# Side-chain swaps in an antibody Fv against a HicB-like antitoxin

The target is the HicB-like antitoxin of toxin-antitoxin system domain-containing protein from Lactobacillus.

Target sequence: MNHKIVTYPAIFKPLENDVYVISFPDVKGAITEGQGLKDAMKMAADTLASRLYNKEKLPKSSNPKDIKTADDGSFVASVSADLTEAYRDRIDYQI

Starting Fv, numbered sequentially along each chain: VH: QVQLVQSGAEVKKPGASVKVSCKASGYNFILYYINWVRQAPGQGLEWMGDILSLVPNEQYDKKFQGRVTMTRDTSISTAYMELSRLRSDDTAVYYCARLGYRFQGADGMDVWGQGTTVTVSS VL: DIQMTQSPSFLSASVGDRVTITCRASQGVNDDIAWYQQKPEKAPKRLIYAAPELTSGVPSRFSGSGSGTEFTLTISSLQPEDFATYYCQQEEFSTSTFGQGTKLEIK

The two are predicted to dock like this:
């Protein structure tokens, strides 16, 4: 079975107490936060999957190097989500 | 309560610029997009662009590209829209509106400012 | 760019009538459609989002439906306070587009 894997650049903004707020320039409304970088990556992947798992049309993915960031410790990282798995997980819970 | 309060009415001459403010309260300002929408007298709603309060990630409708700048000051939870080289057909009510981010589809613009009337006349 | 076309542009109806307003997208969209009500000299108010989700506090006589390129807003029994202008809006991942509006007037 072939899984639909998508990858989008995300902006990670560090805040106090090792909190990161994450947003996706190409996926409007995909915004979340995590405690520490590992959790932030998980939350970013979960948010990306939640926004896209049931969409017939997907937004285009920007080149990470074209994403501007503020001079505040923010950085860009690519985030991947398995939309096939995300769809199955959400359908199973709804049934 | 979630609220967006805009700056007062403006009267401008052609060629001038206007900067409208939108102060947010009752929610975490940095987590939401602010949209700017205008409405000329007797006309429909026209989307101008948006900005995410957290990071510099502005998008503008092509009609306004090159004339509009959207900014924010997170320290006072305030978004701004500046429109330059004003013409008489820029006379409109300008609204700011918050976009939700949480559910499967877009949540639409759930909270709107009261509007700012900008009149451009010679 | 996606264009949203509403029909009709004007609608005259009586209290108690069932009314339907249609919005067509120039190409297929996800179900990211919102509907707004605007009364004179007031800001728009969201009625429906992520069709068919009803905004909290909006009366149940309002409902949204549709998919692909055609979406509808229905008012099952028109009330005096429902005379207003109605807009649909698509919200894709980069830009937003409003329909041109439907003015609902008292007959």
């Amino acid at each position: 079975m072939n899984h639909k894997i998508v990858t989008y650049p995300a902006i990670f903004k560090p805040l106090e107490n090792d909190v990161y707020v994450i947003s996706f320039p190409d996926v409007k409304g995909a915004i979340t936060e995590g405690q520490g970088l590992k959790d932030a990556m998980k939350m970013a992947a979960d948010t990306l999957a939640s926004r896209l798992y049931n969409k017939e049309k997907l937004p285009k993915s920007s080149n990470p190097k074209d994403i501007k960031t503020a001079d505040d410790g923010s950085f860009v990282a690519s985030v991947s989500a398995d939309l096939t798995e995300a769809y199955r997980d959400r359908i199973d819970y709804q049934i | 309560q979630v609220q967006l309060v805009q700056s007062g009415a403006e009267v401008k001459k052609p060629g001038a610029s206007v900067k409208v403010s939108c102060k947010a309260s009752g929610y975490n300002f940095i987590l939401y997009y602010i949209n700017w929408v205008r409405q000329a007298p007797g006309q429909g709603l026209e989307w101008m662009g948006d900005i995410l309060s957290l990071v510099p990630n502005e998008q503008y409708d092509k009609k306004f590209q090159g004339r509009v700048t959207m900014t924010r000051d997170t320290s006072i939870s305030t978004a701004y829209m500046e429109l330059s080289r004003l013409r008489s057909d820029d006379t409109a009510v300008y609204y700011c509106a918050r976009l939700g981010y949480r559910f499967q589809g877009a949540d639409g613009m759930d909270v709107w400012g009261q509007g700012t009337t900008v009149t451009v006349s010679s | 760019d996606i264009q949203m076309t509403q029909s009709p542009s004007f609608l005259s109806a009586s209290v108690g009538d069932r009314v339907t307003i249609t919005c067509r997208a120039s190409q297929g969209v996800n179900d990211d459609i919102a509907w707004y009500q605007q009364k004179p000299e007031k800001a728009p108010k969201r009625l429906i989002y992520a069709a068919p989700e009803l905004t909290s506090g909006v009366p149940s006589r309002f409902s949204g439906s549709g998919s692909g390129t055609e979406f509808t807003l229905t008012i099952s029994s028109l009330q005096p306070e429902d005379f207003a202008t109605y807009y649909c809006q698509q919200e894709e991942f980069s830009t937003s587009t409003f329909g041109q509006g439907t003015k609902l007037e008292i007959k």

All structures and outcomes here are computed predictions, and none has been confirmed by experiment.

## Candidate 1: VH P56->L and VL D32->L

VH P56, in CDR-H2, grazes target K68 and A70, while VL D32, in CDR-L1, forms a salt bridge with target K55. Should both become leucine, recognition is predicted to deteriorate, so the starting design remains the reference, the design to beat.

The candidate cannot be placed reliably on the target. Losing the salt bridge is a plausible cost, but so is loosening the loop by removing proline.

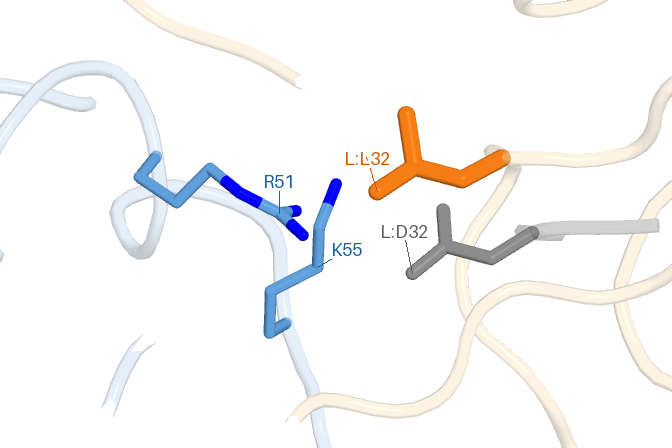
VL D32->L beside target R51 and K55, with the old side chain gray, the new one orange and target residues blue. The close-ups each come from a single predicted structure, whose polar contacts are dashed; the discussion ignores those that don't recur across predictions.

## Candidate 2: VH F103->V

VH F103, in CDR-H3, has no lasting contact with the target. Honestly, the valine mutant looks like a step backward in the prediction, and it is dropped.

No dependable binding mode emerges, and direct contacts do not explain why. Perhaps the ring supports the loop's shape.

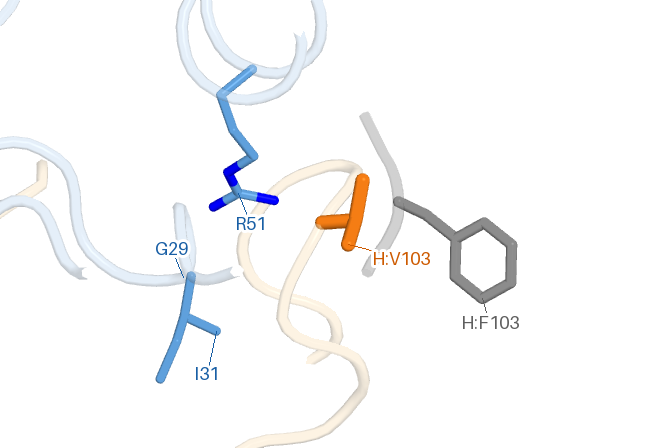
VH F103->V, laid onto the earlier design's pose, near target G29, I31 and R51.

## Candidate 3: VH L99->F

VH L99, in CDR-H3, rests against target K28. Under the swap to phenylalanine, predicted binding is better, and this candidate becomes the reference.

The new ring makes no persistent target contact here, and VH L31 loses its contact with target V21. The contacts leave the gain unexplained, though better packing within the Fv is possible.

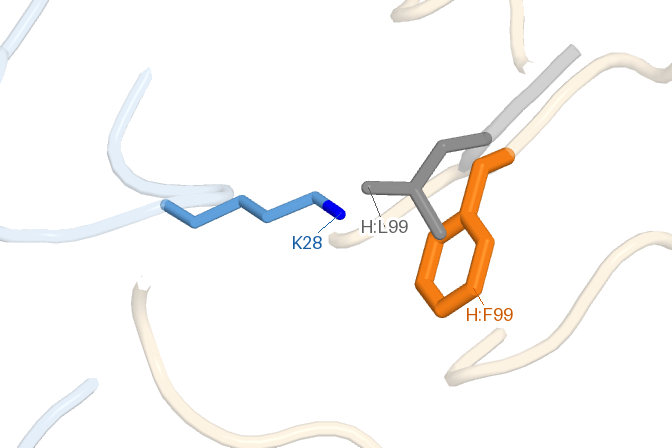
VH L99->F beside target K28.

## Candidate 4: VL F93->D

VL F93, in CDR-L3, nestles among target V27, R51, L52, K55 and P59. Should it become aspartate, recognition is expected to deteriorate, and the reference stands.

The complex becomes uncertain. A short, charged side chain probably cannot cover this patch of nonpolar residues and arginine and lysine stems.

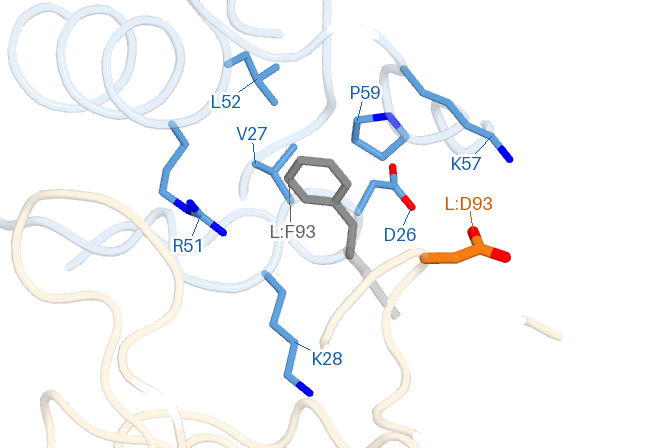
VL F93->D among target V27, R51, L52 and P59.

## Candidate 5: VL S94->L

Next door, VL S94 has no regular target partner. Honestly, the leucine mutant looks like a wash when modelled, and it is not kept.

VL L94 reaches target D26, VH L31 regains target V21, and VL Q27 and F93 pick up target K57. However, VL F93 leaves target V27 and L52, so gains and losses may cancel.

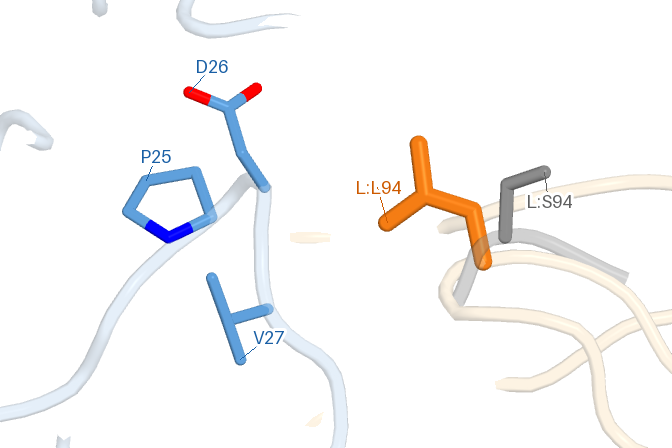
VL S94->L near target P25, D26 and V27.

## Candidate 6: VL F93->S

Serine replaces the VL F93 ring that lies against target V27, R51, L52, K55 and P59. Under this swap, computed binding is far worse, and phenylalanine stays.

No trustworthy arrangement is found. Small, polar serine presumably leaves the patch bare.

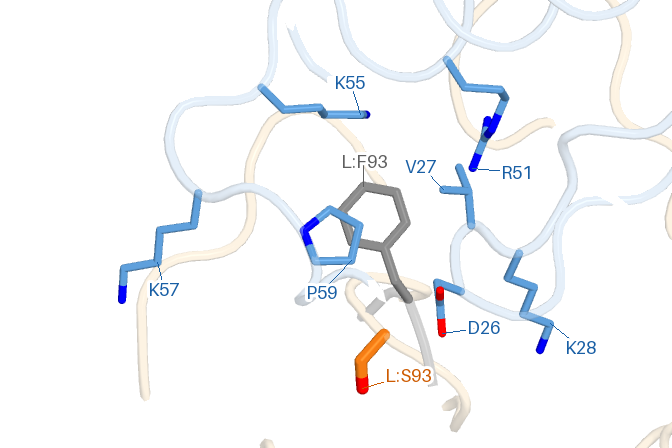
VL F93->S among target V27, R51, K55 and P59.

## Candidate 7: VH V55->G and VL N30->W

VH V55, in CDR-H2, touches target I11. VL N30, in CDR-L1, leans on target K55 and hydrogen-bonds to the backbone of target E56 and K57. Should both swaps be made, modelled recognition deteriorates, so neither is retained.

The glycine loses hold of target I11. The tryptophan meets target R51, L52 and K55 but lacks the backbone bonds. VL G28 also loses its bond to target K57, and VL F93 leaves target V27 and K55. Lost packing in VH or crowding in VL could be responsible.

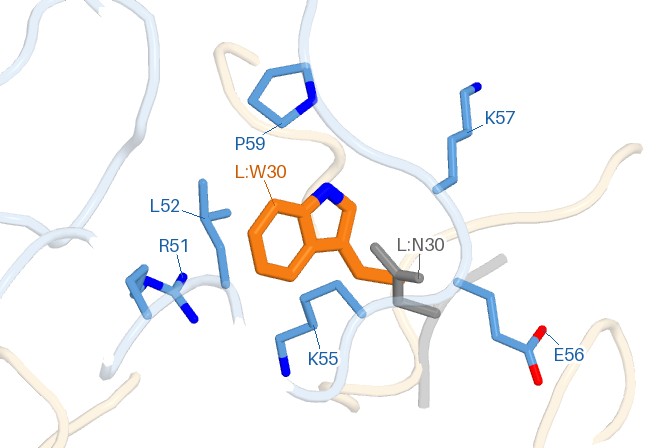
VL N30->W near target R51, L52, K55, E56 and K57.

## Candidate 8: VH Y101->E and VL N30->D

VH Y101, in CDR-H3, contacts target K28, G29 and R51, while VL N30 touches target K55 and bonds to the backbone of target E56 and K57. Honestly, the double mutant looks like a large predicted step backward, and it is discarded.

Its placement is unresolved. Aspartate lacks asparagine's hydrogen-bond donor, and glutamate may bury a charge where the ring sat, but the two effects cannot be separated.

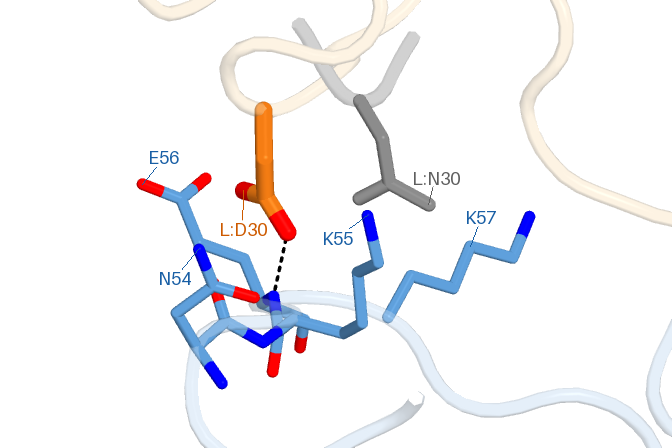
VL N30->D beside target N54, K55, E56 and K57.

## Candidate 9: VH Y33->R, L52->H and V55->E

VH Y33, in CDR-H1, lies against target K28 and I31 and bonds to the backbone of target G29. In CDR-H2, VH L52 touches target I31 and VH V55 touches target I11. Under these swaps, predicted binding is far worse, and the reference holds.

No new contacts can be assigned with confidence. Arginine may repel target K28, while histidine and glutamate may be poor partners for the isoleucines.

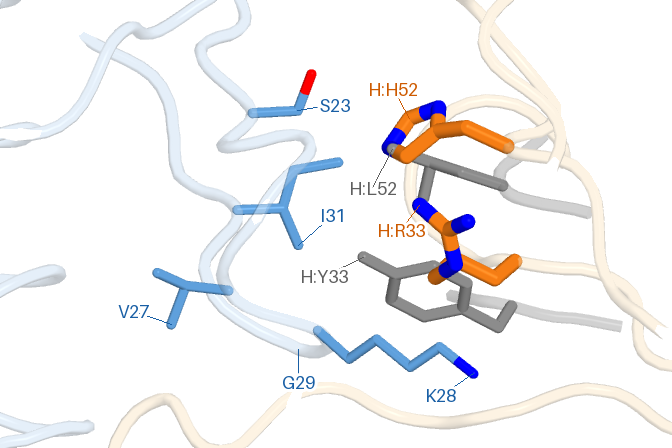
VH Y33->R and L52->H near target S23, K28, G29 and I31.

## Candidate 10: VH Y101->W

VH Y101 sits against target K28, G29 and R51. Should it become tryptophan, recognition is expected to continue about unaltered, and the reference keeps tyrosine.

The larger ring only brushes target G29 and I31, which suggests that the tyrosine's particular contacts are dispensable.

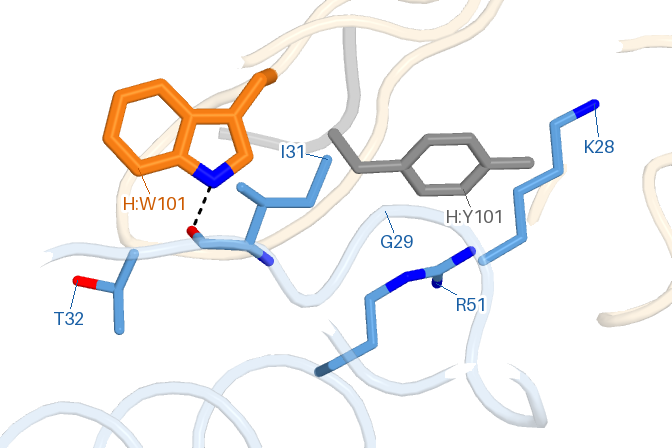
VH Y101->W near target K28, G29, I31 and R51.

## Candidate 11: VH I30->W, VH Q59->F and VL D32->Q

VH I30, in CDR-H1, skims target L15, and VH Q59, in CDR-H2, skims target P25. VL D32 pairs with target K55. Honestly, the modelled triple mutant looks like a step backward, and it is set aside.

It finds no convincing fit. As in candidate 1, VL position 32 loses its charge, although either new ring could also be too bulky.

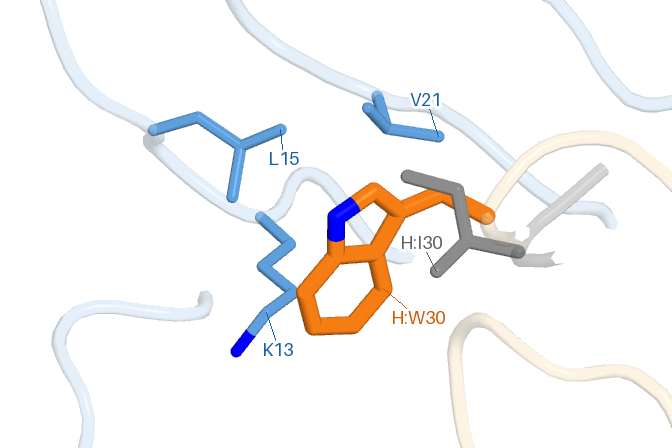
VH I30->W near target K13, L15 and V21.

## Candidate 12: VL F93->V

Valine offers a smaller nonpolar group where VL F93 meets target V27, R51, L52, K55 and P59. Under this swap, computed binding is far worse, and the reference is unchanged.

The binding geometry is again uncertain. Hydrophobicity alone seems insufficient without the ring's reach and breadth. Aspartate's smaller penalty may reflect some compensation from the nearby positive charges.

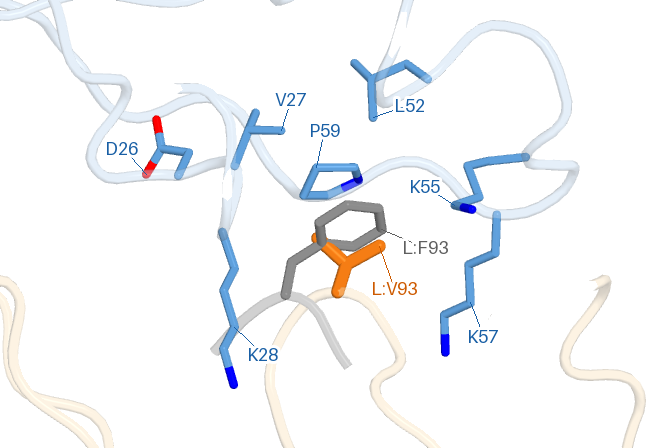
VL F93->V among target V27, L52, K55 and P59.

## Candidate 13: VH I30->L and L52->N

VH I30 only just reaches target L15, and VH L52 rests on target I31. Should both swaps be made, recognition is predicted to improve, and the pair joins VH F99 in the new reference.

VH L30 now settles against target L15, and VH N52 hydrogen-bonds to target S23. VH L31 gains target I31, and VH Y101 touches target S50 and bonds to its backbone, though VH L54 loses its backbone bond to target K13. A better-shaped aliphatic group, a polar partner for the serine, or both may account for the gain.

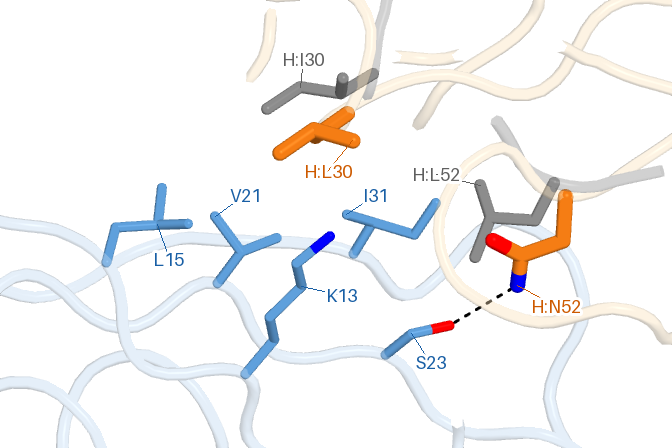
VH L52->N and I30->L near target L15, V21, S23 and I31.

## Candidate 14: VH Y33->E, N57->D and Y101->G

VH Y33 contacts target K28, G29 and I31, and VH N57, in CDR-H2, grazes target P25. VH Y101 meets target G29, S50 and R51. Honestly, this mutant looks like a wash in the prediction, and it is not carried forward.

VH E33 forms a salt bridge with target K28, and both it and the VH G101 backbone bond to the backbone of target G29. VH D57 remains peripheral. Meanwhile, VH L31 loses target I31, VL F93 loses target V27, and VL D32 loses a salt bridge to target R51. The new polar bonds may offset these losses.

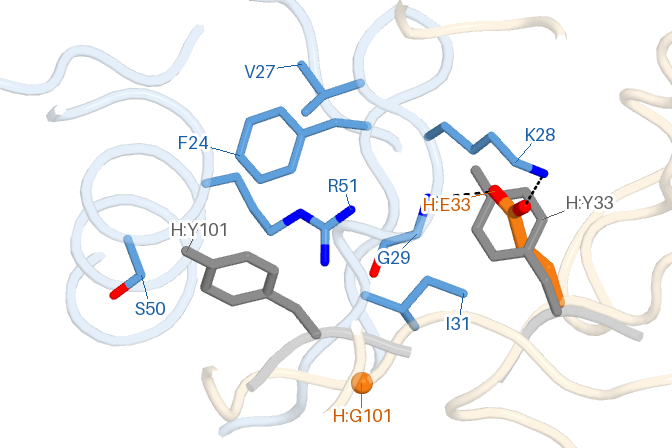
VH Y33->E and Y101->G near target K28, G29, I31, S50 and R51.

## Candidate 15: VH L54->A, VH Y101->F and VL D32->E

VH L54, in CDR-H2, lies across target K13, V21 and S23. VH Y101 touches target G29, S50 and R51 and bonds to the S50 backbone, while VL D32 pairs with target R51 and K55. Under these swaps, predicted binding is far better, and all three enter the reference.

VH A54 restores the backbone bond to target K13. VH F101 keeps target G29 and R51 but gives up S50. VL E32 retains the salt bridges and adds packing against target K55. Alanine may let the backbone approach more closely, and glutamate may reach further, but no swap can be credited alone.

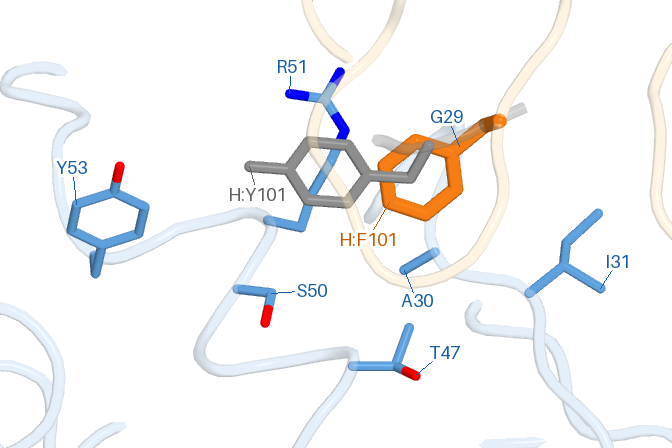
VH Y101->F near target G29, I31, S50 and R51.

## What this target wants from a binder

Candidate 15 is the best design overall, with far better predicted binding than the start. It carries VH I30->L, L52->N, L54->A, L99->F and Y101->F, plus VL D32->E.

Final sequence: VH: QVQLVQSGAEVKKPGASVKVSCKASGYNFLLYYINWVRQAPGQGLEWMGDINSAVPNEQYDKKFQGRVTMTRDTSISTAYMELSRLRSDDTAVYYCARFGFRFQGADGMDVWGQGTTVTVSS VL: DIQMTQSPSFLSASVGDRVTITCRASQGVNDEIAWYQQKPEKAPKRLIYAAPELTSGVPSRFSGSGSGTEFTLTISSLQPEDFATYYCQQEEFSTSTFGQGTKLEIK

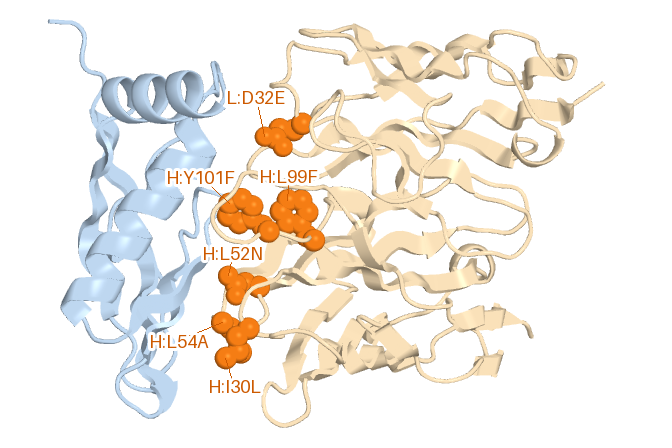
The whole final complex, with the target pale blue, the binder pale orange and side chains that differ from the start as orange spheres.

The predictions most clearly favor phenylalanine at VL 93, against target V27, R51, L52 and P59. Phenylalanine at VH 99 is the only gain isolated by a single swap, and in the final complex it contacts target K28 and G29.

The favored design meets positive charges with acids: VH D50 and VL E91 pair with target K28, and VL E32 with target R51 and K55. The VL N30 amide bonds to the neighboring target backbone. Along the target's strands, the preferred combination is aliphatic groups at VH 30, 31 and 55, asparagine at VH 52 and alanine at VH 54. VH 101 appears more tolerant.

Above all, the predictions argue against shrinking VL F93. Less certainly, since these swaps come in groups, they disfavor neutralizing VL 32, replacing VL N30, putting glycine or a charge at VH 55, and placing a positive side chain at VH 33 beside target K28.